# Trials at the binder surface facing a DNA polymerase beta domain protein region

The target is a DNA polymerase beta domain protein region from Thermaerobacter, and the binder is a minibinder of 66 residues.

Target sequence: MQVRVWKIDRGAVLEQVKRWADDLLRRVAEVEAVVLFGSMARGDATAHSDVDLLIVLRQSDLPFHERGRSIPHPPVPVPVELFPYTVAEVETMLREGWGMAVPAARDGLVLAERDGAWKALISG

Starting binder sequence: SKRRFYEEEIEKIKEAFKKAKSKEEIEKIIQRAEFYRAEFEDTDYEDLFDEVEELLKEYKEEAEKL

The predicted pose of the binder on its target:
């Protein structure tokens, strides 16, 4: 009988982040979408990749560094990076072709969205 | 990582500036750099904040010449 060594499983991490994203949308009305991007989304990570999350906010009057104070990280055993951007900021990034909304639109996995909000942003 | 992404974005800003041929192009680059300056403000990315502020100073001076 072979003893199985515990290790971090991409599938288990993604399932837990998806569950967390659904809960975030229920609890925080300003959240329009949660999009996983980067190597974890593409499935081409070779080692212990970070979880990179675009959090699309309807709007915010807060400076960027304060927006995440009300957004607890998903409880996963890998580093998590949150990028809480407003719809207006995401629209600017996509229209002008810069920022992390670009790779998020190209290769991202939408984990949760309100009323097709992410689909509308990347289609426009 | 977040830091590597930001460093790459700053390098793209610098490359765009090298290619810019009009005041209007430089002004768009300034707006893009202002976005990241605001993003770095009051964060652990003090070195990137300082770097972007120096770029903005240079780019604004160049735009004024045109």
């Amino acid at each position: 009988m072979q003893v199985r060594v515990w290790k971090i499983d991409r599938g288990a991490v993604l399932e837990q982040v998806k569950r967390w994203a659904d809960d975030l949308l229920r609890r925080v009305a300003e959240v329009e979408a949660v999009v996983l991007f980067g190597s974890m989304a593409r499935g081409d990570a070779t080692a212990h990749s970070d979880v990179d999350l675009l959090i699309v906010l309807r709007q915010s009057d807060l400076p960027f560094h304060e927006r995440g104070r009300s957004i607890p990280h998903p409880p996963v055993p890998v580093p998590v990076e949150l990028f809480p951007y407003t719809v207006a900021e995401v629209e600017t990034m996509l229209r002008e072709g810069w920022g992390m909304a670009v790779p998020a639109a190209r290769d991202g996995l939408v984990l949760a969205e309100r009323d097709g909000a992410w689909k509308a942003l990347i289609s426009g | 990582s977040k830091r590597r992404f930001y460093e790459e974005e700053i390098e793209k800003i610098k490359e765009a500036f090298k290619k810019a041929k009009s005041k209007e192009e430089i002004e768009k680059i300034i707006q893009r750099a202002e976005f990241y300056r605001a993003e770095f403000e009051d964060t652990d990315y003090e070195d990137l904040f300082d770097e972007v502020e120096e770029l903005l100073k240079e780019y604004k001076e160049e735009a004024e010449k045109l």

Every structure and binding effect below is plausible but computed; none has been measured.

## Trial 1: Tyr6→Phe/Glu9→Leu/Asp42→Leu

The parent, meaning the best design so far, is here the starting design. Tyr6 and Glu9 lie on the binder's first helix and Asp42 on its second. What happens when all three become hydrophobic side chains?

Result: The triple mutation is predicted to be strongly harmful, so the parent stays. In the parent, Glu9 hydrogen-bonds to the backbone of target Gly99, while Tyr6 only grazes target Phe64. Leu9 and Phe6 hold no lasting contact, although Leu42 still touches target His65, as Asp42 did. The binder also shifts on the target. Leucine cannot replace the hydrogen bond of Glu9, which may be part of the cost, but the three mutations are not separated.

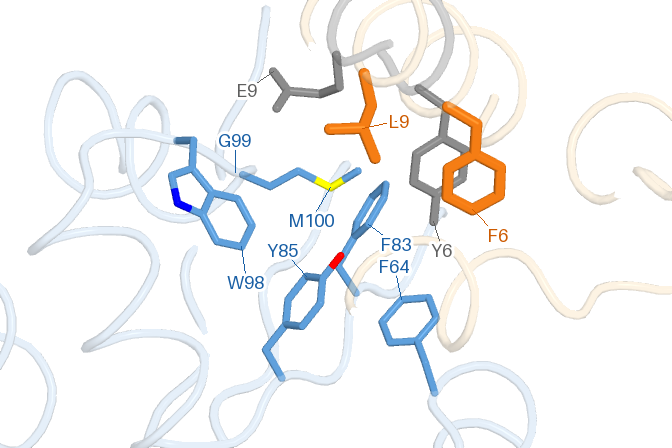
Close-up of Glu9→Leu and Tyr6→Phe, with the old side chains gray, the new ones orange and the target's residues, including Phe64, Trp98 and Gly99, blue. These views use one predicted model apiece and draw its polar contacts as dashes; the discussion ignores those that don't recur across predictions.

## Trial 2: Tyr6→Phe/Glu9→Leu/Arg32→Glu

Tyr6→Phe and Glu9→Leu return, now with Arg32→Glu on the second helix, which swaps a positive charge for a negative one. How does this set compare with the parent?

Result: It is a far poorer predicted binder, and the parent is kept. Arg32 rests against target Trp98. Glu32 instead reaches Gly99 and Met100 and hydrogen-bonds to the Gly99 backbone, while Leu9 finds target Val102. These new contacts come with a shifted pose in which Lys2 loses its hydrogen bond to the Leu82 backbone and Phe35 loses target Tyr85. The likely lesson is that local gains do not repay a disturbed interface, though no single mutation can be blamed.

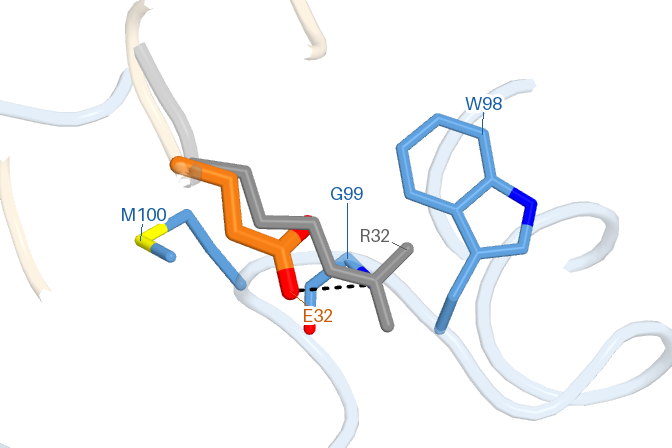
Close-up of Arg32→Glu, with the old binder laid onto the new pose, near target Trp98, Gly99 and Met100.

## Trial 3: Glu39→Phe

Glu39 sits on the second helix, and here it alone is changed. Does a large aromatic ring do better than a carboxylate at this position?

Result: The predicted effect is negative, and large. The parent remains in place. Glu39 touches target Phe64 and Tyr85 and hydrogen-bonds to Tyr85. Phe39 keeps Phe64 and gains Phe83, but loses Tyr85 altogether, and the neighboring Phe35 loses Tyr85 too. Lys2 picks up a salt bridge with target Asp52, which evidently does not compensate in the prediction. A plausible reason is that phenylalanine is bulkier and cannot hydrogen-bond through its side chain.

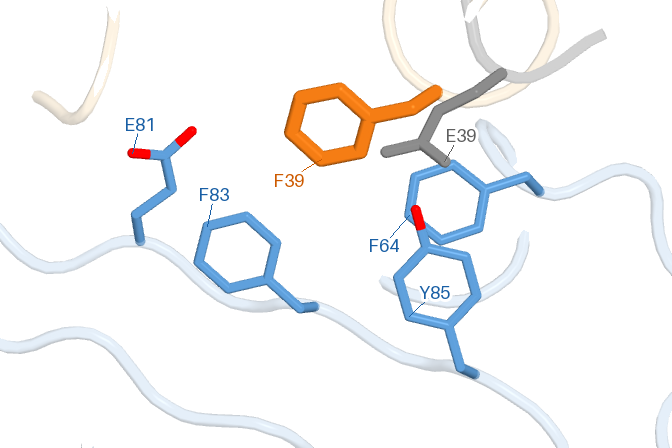
Close-up of Glu39→Phe near target Phe64, Glu81, Phe83 and Tyr85.

## Trial 4: Phe5→Ile/Arg32→Tyr/Phe35→Asn

This trial changes Phe5 on the first helix and Arg32 and Phe35 on the second. Can the interface take a smaller hydrophobic residue, an aromatic one and a polar one at these places?

Result: The combination is computed to be highly unfavorable, and the parent is unchanged. The model finds no placement it can trust, so there are no new contacts to compare. In the parent, Phe5 covers target Gly99 and Met100, Arg32 meets Trp98, and Phe35 touches Tyr85, Glu89, Met93 and Trp98. Putting polar asparagine where Phe35 meets so many residues probably hurts, but the trial does not isolate it.

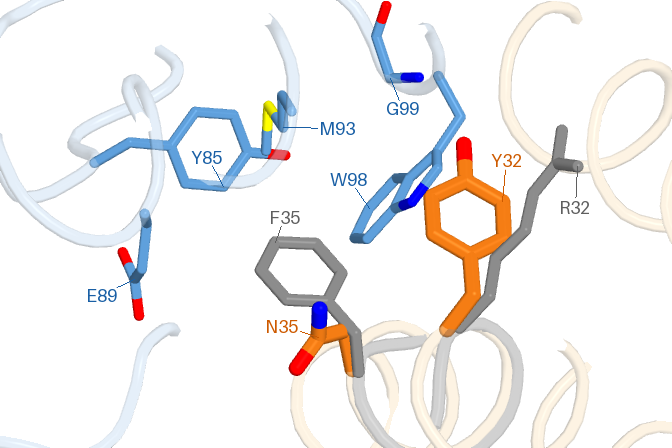
Close-up of Phe35→Asn and Arg32→Tyr, with the variant laid onto the earlier design's pose, near target Tyr85, Glu89, Met93 and Trp98.

## Trial 5: Tyr6→Phe/Glu9→Leu/Glu39→Phe

Here the pair Tyr6→Phe and Glu9→Leu on the first helix is joined to Glu39→Phe on the second. Does the added hydrophobic surface work better as a group?

Result: No; this is predicted to be much more harmful than leaving the parent alone, and the parent carries on. Phe6 now meets target Phe64 and Met100, and Phe39 touches Phe64, Tyr85 and Glu89. Leu9 only skims Trp98 and Gly99, without the old hydrogen bond. Meanwhile binder Phe35 loses Tyr85 and Trp98, and binder Phe5 loses Gly99. More hydrophobic contact at the mutated positions is apparently not enough when established contacts are given up elsewhere.

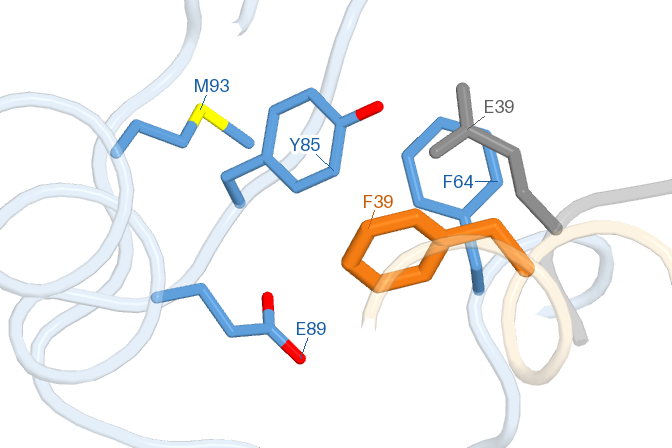
Close-up of Glu39→Phe near target Phe64, Tyr85, Glu89 and Met93.

## Trial 6: Phe35→Met

Phe35, on the second helix, is changed alone from a rigid aromatic ring to a flexible, unbranched hydrophobic chain. Which does this part of the target prefer?

Result: Met35 gives a better predicted binder, and the design carrying it becomes the parent. Met35 touches the same four target residues as Phe35 did: Tyr85, Glu89, Met93 and Trp98. Lys2 changes its partners, trading the hydrogen bond to the Leu82 backbone for a salt bridge with Asp52 and contact with Met100. Methionine's flexibility may suit this mixed surface, but the contacts at position 35 do not themselves explain the gain.

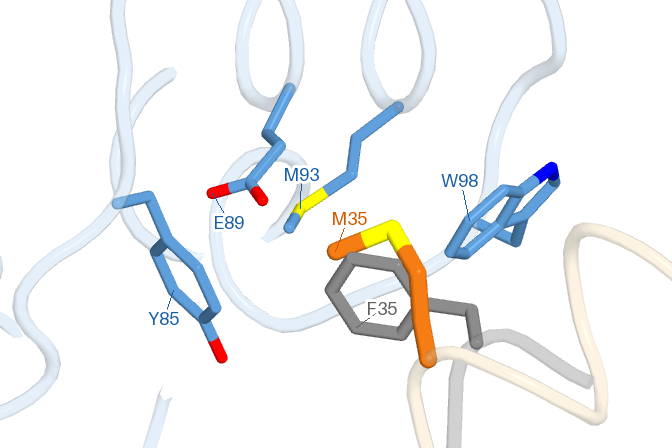
Close-up of Phe35→Met near target Tyr85, Glu89, Met93 and Trp98.

## Trial 7: Lys28→Arg

Lys28 lies near the start of the second helix. Does it matter which positively charged side chain stands there?

Result: The mutation is predicted to be neutral, and the parent is retained. Both Lys28 and Arg28 make only slight contact with target Glu96. Since the charge is the same and the contact is equally thin, little change is a reasonable outcome.

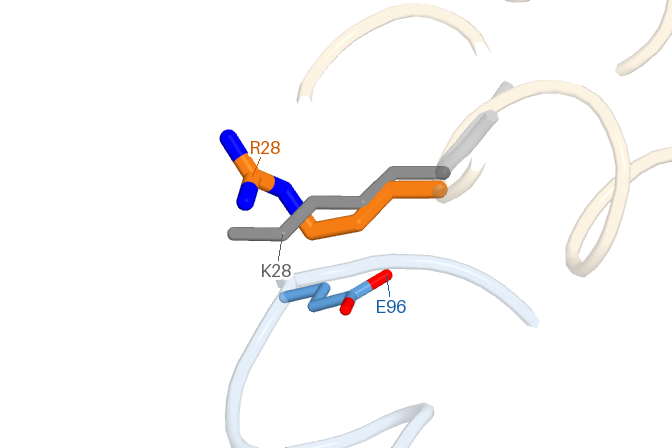
Close-up of Lys28→Arg near target Glu96.

## Trial 8: Phe5→Leu/Glu39→Tyr

Phe5 on the first helix becomes a smaller hydrophobic residue, and Glu39 on the second becomes an aromatic one that carries a hydroxyl. Can tyrosine succeed glutamate at position 39?

Result: The pair is computed to be strongly unfavorable, so neither mutation is carried forward. Tyr39 touches target Phe64, Tyr85, Glu89 and Met93, more residues than Glu39 did, but without the hydrogen bond to Tyr85. Leu5 keeps Met100 and gains Phe83 while leaving Gly99 and Pro103. Lys2 also loses its salt bridge with Asp52. Swapping a compact charged group for a bulky ring may be costly here, but the effect of Leu5 cannot be separated.

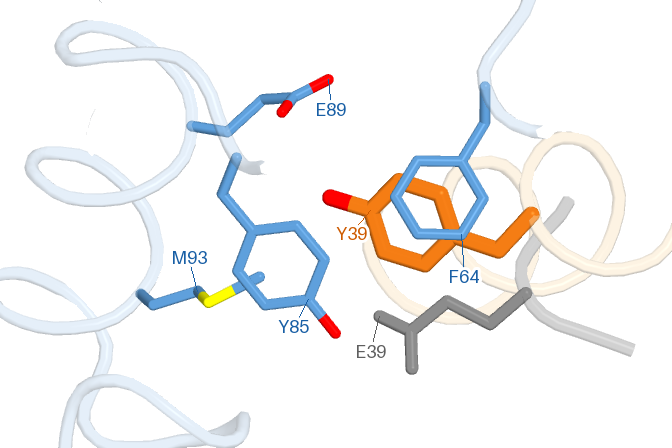
Close-up of Glu39→Tyr near target Phe64, Tyr85, Glu89 and Met93.

## Trial 9: Lys2→Tyr/Arg32→Ile/Glu39→Met

Three charged residues become uncharged: Lys2 on the first helix, and Arg32 and Glu39 on the second. How much does the design depend on them?

Result: The triple mutant is a far poorer predicted binder than the parent, which stands. No reliable placement emerges, so the new side chains cannot be assigned contacts. The parent's Lys2 pairs with target Asp52 and touches Phe83 and Met100, Arg32 meets Trp98, and Glu39 bonds to Tyr85. Tyrosine cannot supply the positive charge of Lys2, a probable loss beside an acidic residue, though its share of the damage is unknown.

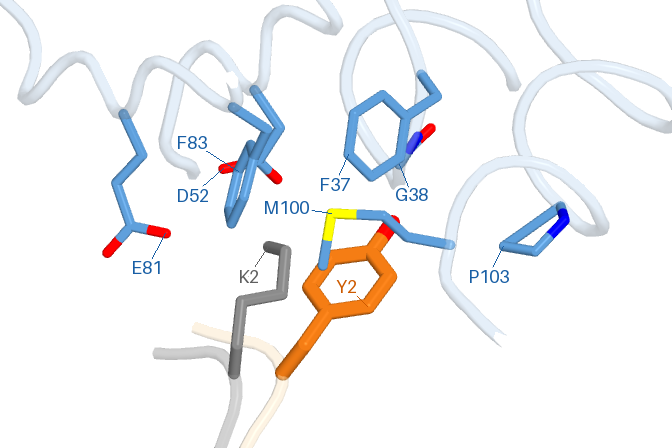
Close-up of Lys2→Tyr near target Asp52, Glu81, Phe83 and Met100.

## Trial 10: Ala38→Ser/Glu41→Leu/Glu51→Leu

Ala38 and Glu41 are on the second helix, and Glu51 is on the third. What follows from one small polar substitution and two exchanges of glutamate for leucine?

Result: The predicted effect is positive, and all three mutations pass into the new parent. Leu41 touches target His65, as Glu41 did. Ser38 adds a faint contact with His65 to the one Ala38 had with Phe64. Residue 51 has no lasting target contact before or after. Elsewhere, Lys2 gains salt bridges with Asp50 and Glu81, and Tyr36 reaches Gly99. Those added charge pairs may contribute, but the trial does not show which mutation matters.

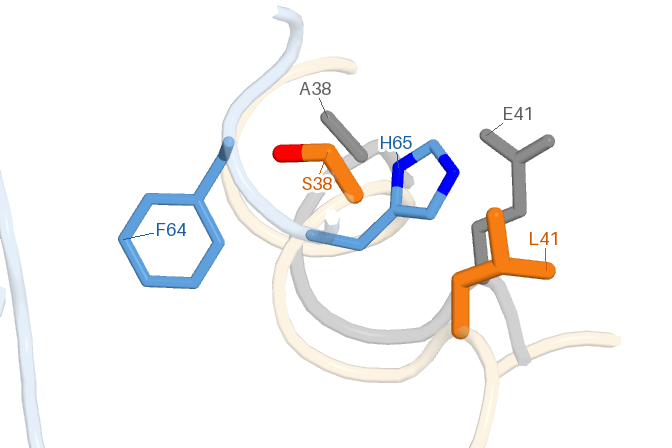
Close-up of Glu41→Leu and Ala38→Ser near target Phe64 and His65.

## Trial 11: Asp42→Glu/Thr43→Phe

These neighbors sit toward the end of the second helix. Asp42 gains length but keeps its charge, while Thr43 becomes a large aromatic residue. Is this end of the helix worth filling?

Result: The double mutation is predicted to be helpful, and both changes join the parent. Thr43 had no steady contact, whereas Phe43 rests against target Phe64, Glu81 and Phe83. Glu42 gives up Asp42's salt bridge with target Arg69 and touches Phe64 and His65. Met35 and Ser38 also gain contact with Phe64. A large hydrophobic ring meeting target phenylalanines is a likely benefit, although the two mutations are not tested apart.

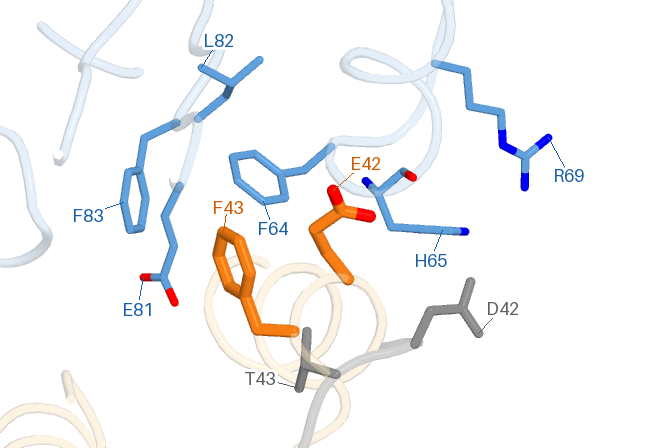
Close-up of Thr43→Phe and Asp42→Glu near target Phe64, His65, Arg69, Glu81 and Phe83.

## Trial 12: Phe5→Val/Gln31→Ser/Phe43→Tyr

Phe5 on the first helix shrinks to valine. On the second helix, Gln31 becomes serine and the newly placed Phe43 gains a hydroxyl. Does the parent tolerate these adjustments?

Result: It is predicted to tolerate them very badly, and none is kept. Tyr43 keeps target Phe64 but exchanges Glu81 and Phe83 for His65. Val5 touches Phe83 and Met100 but not Gly99, and Ser31 loses the light contact Gln31 had with Thr92 and Trp98. The pose shifts, and Lys2 loses its salt bridges with Asp50 and Asp52. Valine's smaller size may leave Phe5's place underfilled, but the three effects remain entangled.

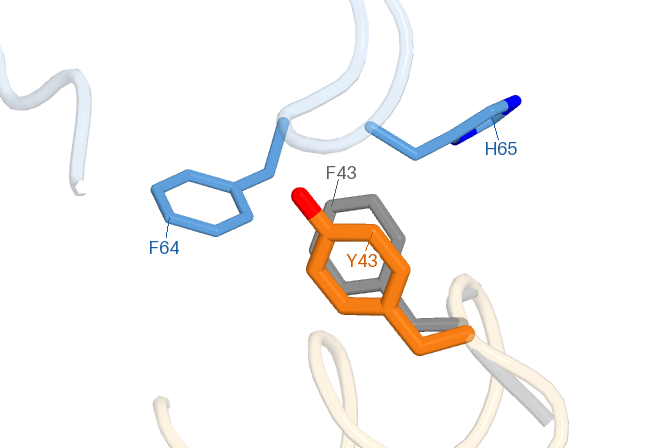
Close-up of Phe43→Tyr, with the old binder laid onto the new pose, near target Phe64 and His65.

## Trial 13: Tyr36→Leu/Glu39→Arg/Glu42→Lys

All three positions are on the second helix. Two negative charges become positive, and an aromatic residue becomes aliphatic. Can the helix work with its charges reversed?

Result: The set is computed to be highly unfavorable, and the parent holds its place. Arg39 forms a salt bridge with target Glu81 and touches Phe64 and Phe83, but it loses Tyr85. Leu36 has no steady contact, whereas Tyr36 touched Trp98 and Gly99 and hydrogen-bonded to the Gly99 backbone. Lys42 loses Phe64 and His65. A new salt bridge seems a poor exchange for so many vanished contacts, whichever mutation weighs most.

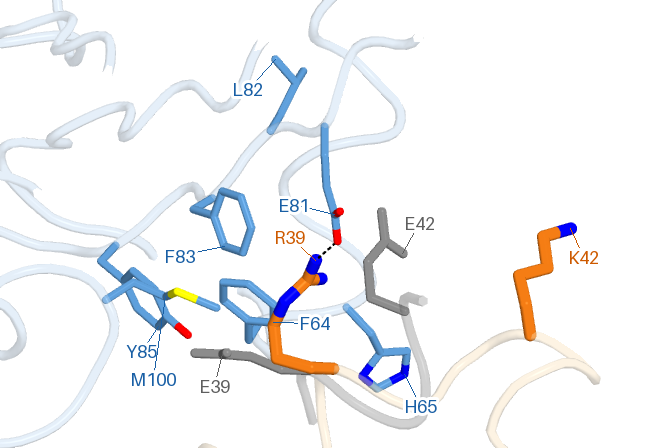
Close-up of Glu39→Arg and Glu42→Lys near target Phe64, His65, Glu81, Phe83 and Tyr85.

## Trial 14: Glu39→Val/Glu42→Ser

Both glutamates on the second helix are replaced by smaller, uncharged residues. Are their length and charge needed?

Result: This pair is predicted to be very harmful, so both glutamates stay. Val39 keeps target Phe64 but loses Tyr85 and the hydrogen bond to it. Ser42 still touches Phe64 and His65. Nearby, Met35 and Phe43 lose contact with Phe64. Valine cannot form the side-chain hydrogen bond made by Glu39, a likely part of the loss, though Ser42 may also contribute.

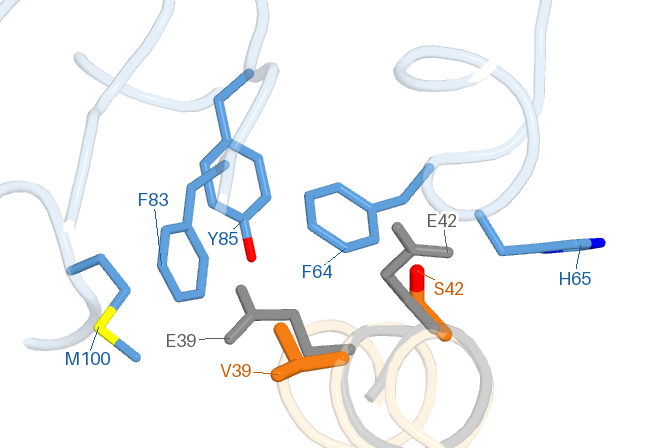
Close-up of Glu39→Val and Glu42→Ser near target Phe64, His65, Phe83 and Tyr85.

## Trial 15: Lys28→Glu/Glu39→Ser

On the second helix, Lys28 reverses its charge, and Glu39 becomes small and polar. What is the combined effect?

Result: The double mutant is a much poorer predicted binder, and the parent continues. The model gives no dependable placement, so contacts cannot be compared. The parent's Lys28 touches target Glu96, and a glutamate there would set two negative charges near each other. That may be harmful, but Ser39 also removes the side chain that bonds to Tyr85.

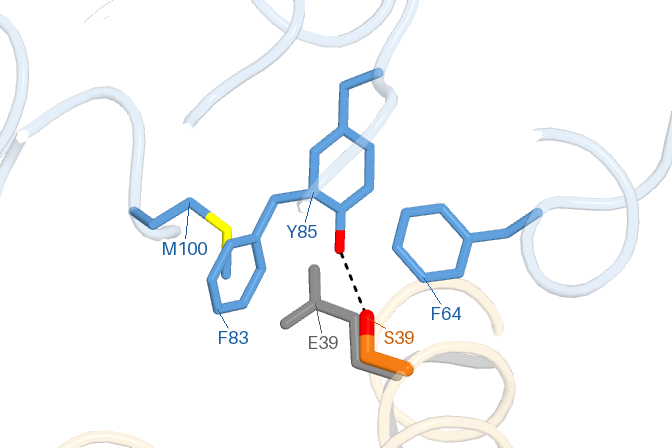
Close-up of Glu39→Ser near target Phe64, Phe83, Tyr85 and Met100.

## Trial 16: Lys2→Met/Glu39→Phe/Glu42→Asn

Lys2 on the first helix loses its charge but stays long. On the second helix, Glu39 becomes aromatic and Glu42 a shorter, neutral polar residue. Does the design survive without these three charges?

Result: The predicted effect is negative and large, and the parent is not replaced. Again no trustworthy pose appears. The parent's Lys2 forms salt bridges with target Asp50, Asp52 and Glu81, which methionine cannot do. Glu39→Phe was already strongly unfavorable by itself in the starting design, so Met2 and Asn42 cannot be judged separately here.

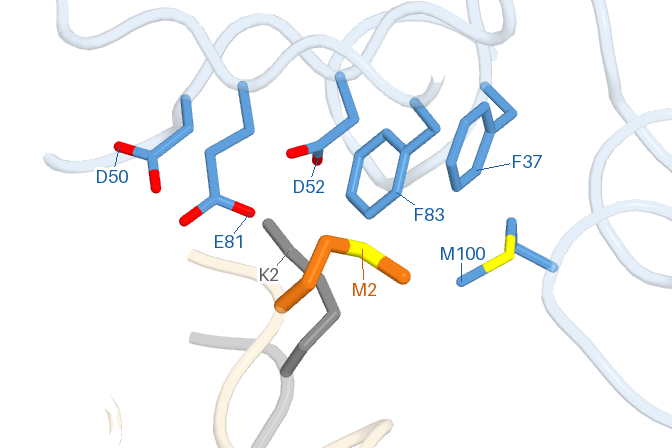
Close-up of Lys2→Met near target Asp50, Asp52, Glu81, Phe83 and Met100.

## Trial 17: Ser38→Leu

Ser38, on the second helix, is changed alone to a larger hydrophobic residue. Does the extra bulk matter?

Result: The mutation is predicted to be harmless but not helpful, and the parent keeps Ser38. Serine and leucine both touch target Phe64, and no other contact changes. Leucine's added hydrophobic surface evidently finds no new partner in the model.

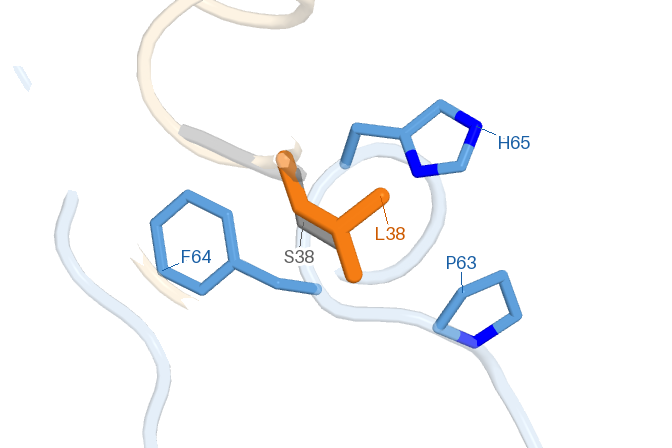
Close-up of Ser38→Leu near target Pro63, Phe64 and His65.

## Trial 18: Lys2→Arg/Tyr36→Phe

Lys2 on the first helix keeps its positive charge in a larger side chain, and Tyr36 on the second loses its hydroxyl. Are the finer details of these two residues important?

Result: The pair makes almost no predicted difference, and the parent remains. Arg2 touches target Glu81 and Met100 but loses all three salt bridges. Phe36 still rests against Trp98 and Gly99, without the hydrogen bond to the Gly99 backbone. Glu9 now makes a hydrogen bond to that backbone, which may offset some of the loss. The contacts alone would not have foretold so even a result.

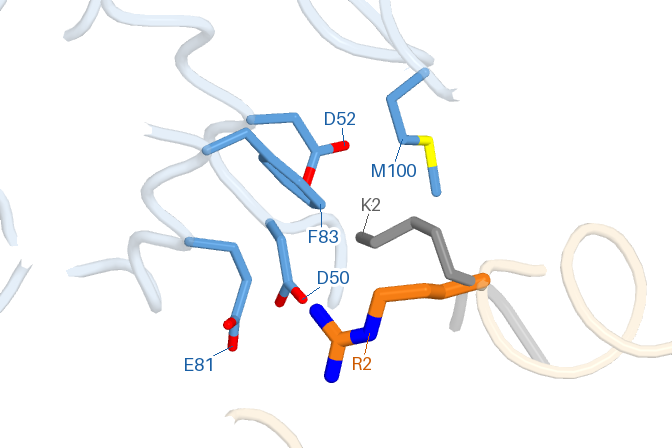
Close-up of Lys2→Arg near target Asp50, Asp52, Glu81, Phe83 and Met100.

## Trial 19: Glu39→Asp

Glu39 is changed alone to aspartate, which keeps the negative charge on a side chain one carbon shorter. Is the charge sufficient?

Result: The mutation is predicted to be strongly harmful, and the parent is unchanged. Asp39 still touches target Phe64 and Tyr85 and still hydrogen-bonds to Tyr85. Elsewhere, Lys2 loses its salt bridges with Asp50 and Glu81, and Met35 loses Phe64. The shorter side chain may fit less well, but the local contacts do not explain so large an effect.

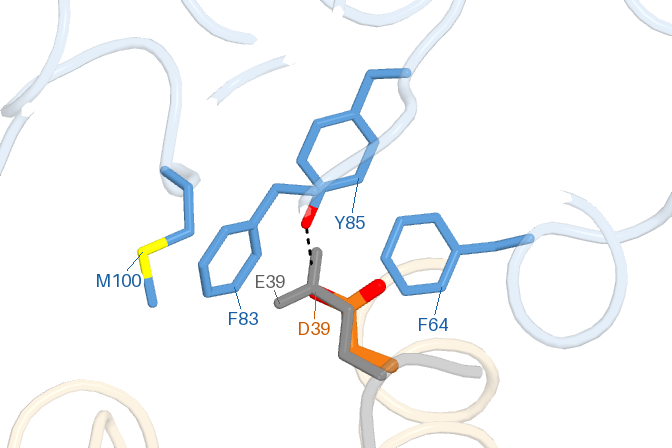
Close-up of Glu39→Asp near target Phe64, Phe83, Tyr85 and Met100.

## The overall best design

The overall best is the design formed in Trial 11. It carries Phe35→Met, Ala38→Ser, Glu41→Leu, Asp42→Glu, Thr43→Phe and Glu51→Leu, and it is a far better predicted binder than the starting design.

Final binder sequence: SKRRFYEEEIEKIKEAFKKAKSKEEIEKIIQRAEMYRSEFLEFDYEDLFDLVEELLKEYKEEAEKL

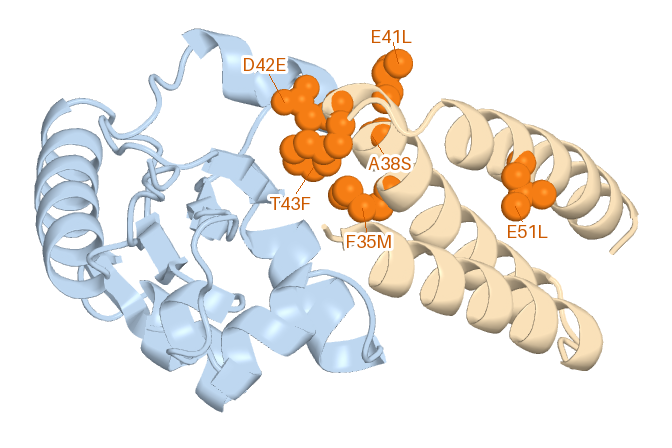
The whole final complex, with the target pale blue, the binder pale orange and the side chains that differ from the start shown as orange spheres.

## What this target wants from a binder

The predictions favor a second helix that carries most of the interface, supported by Lys2 and Phe5 on the first. The firmest lesson is to keep glutamate at position 39, facing target Phe64 and Tyr85. Phenylalanine and aspartate each fail there alone, and every combination that replaces Glu39 is also strongly unfavorable. Neither a hydrophobic ring nor negative charge by itself is enough.

At position 35, beside target Tyr85, Glu89, Met93 and Trp98, methionine is favored over phenylalanine. At position 43, a phenylalanine near target Phe64 and Phe83 looks useful, though it arrived with Glu42. The one trial of Tyr43 went badly alongside two other mutations.

Near the acidic target residues Asp50, Asp52 and Glu81, a positive charge at position 2 is the sensible choice. Arginine is tolerated together with Phe36, while the uncharged replacements appear only in combinations that fail. Position 36 seems to want an aromatic residue against Trp98 and Gly99; leucine there was tried only within a failing set. Phe5 is best kept, since all its smaller hydrophobic replacements belong to unfavorable combinations. The same caution covers Arg32 and Glu9.

Some positions are forgiving. Lysine and arginine are equivalent at position 28, as are serine and leucine at position 38. What the predictions warn against is trading established contacts for new ones: several variants gain a salt bridge or more hydrophobic contact and are still much poorer predicted binders.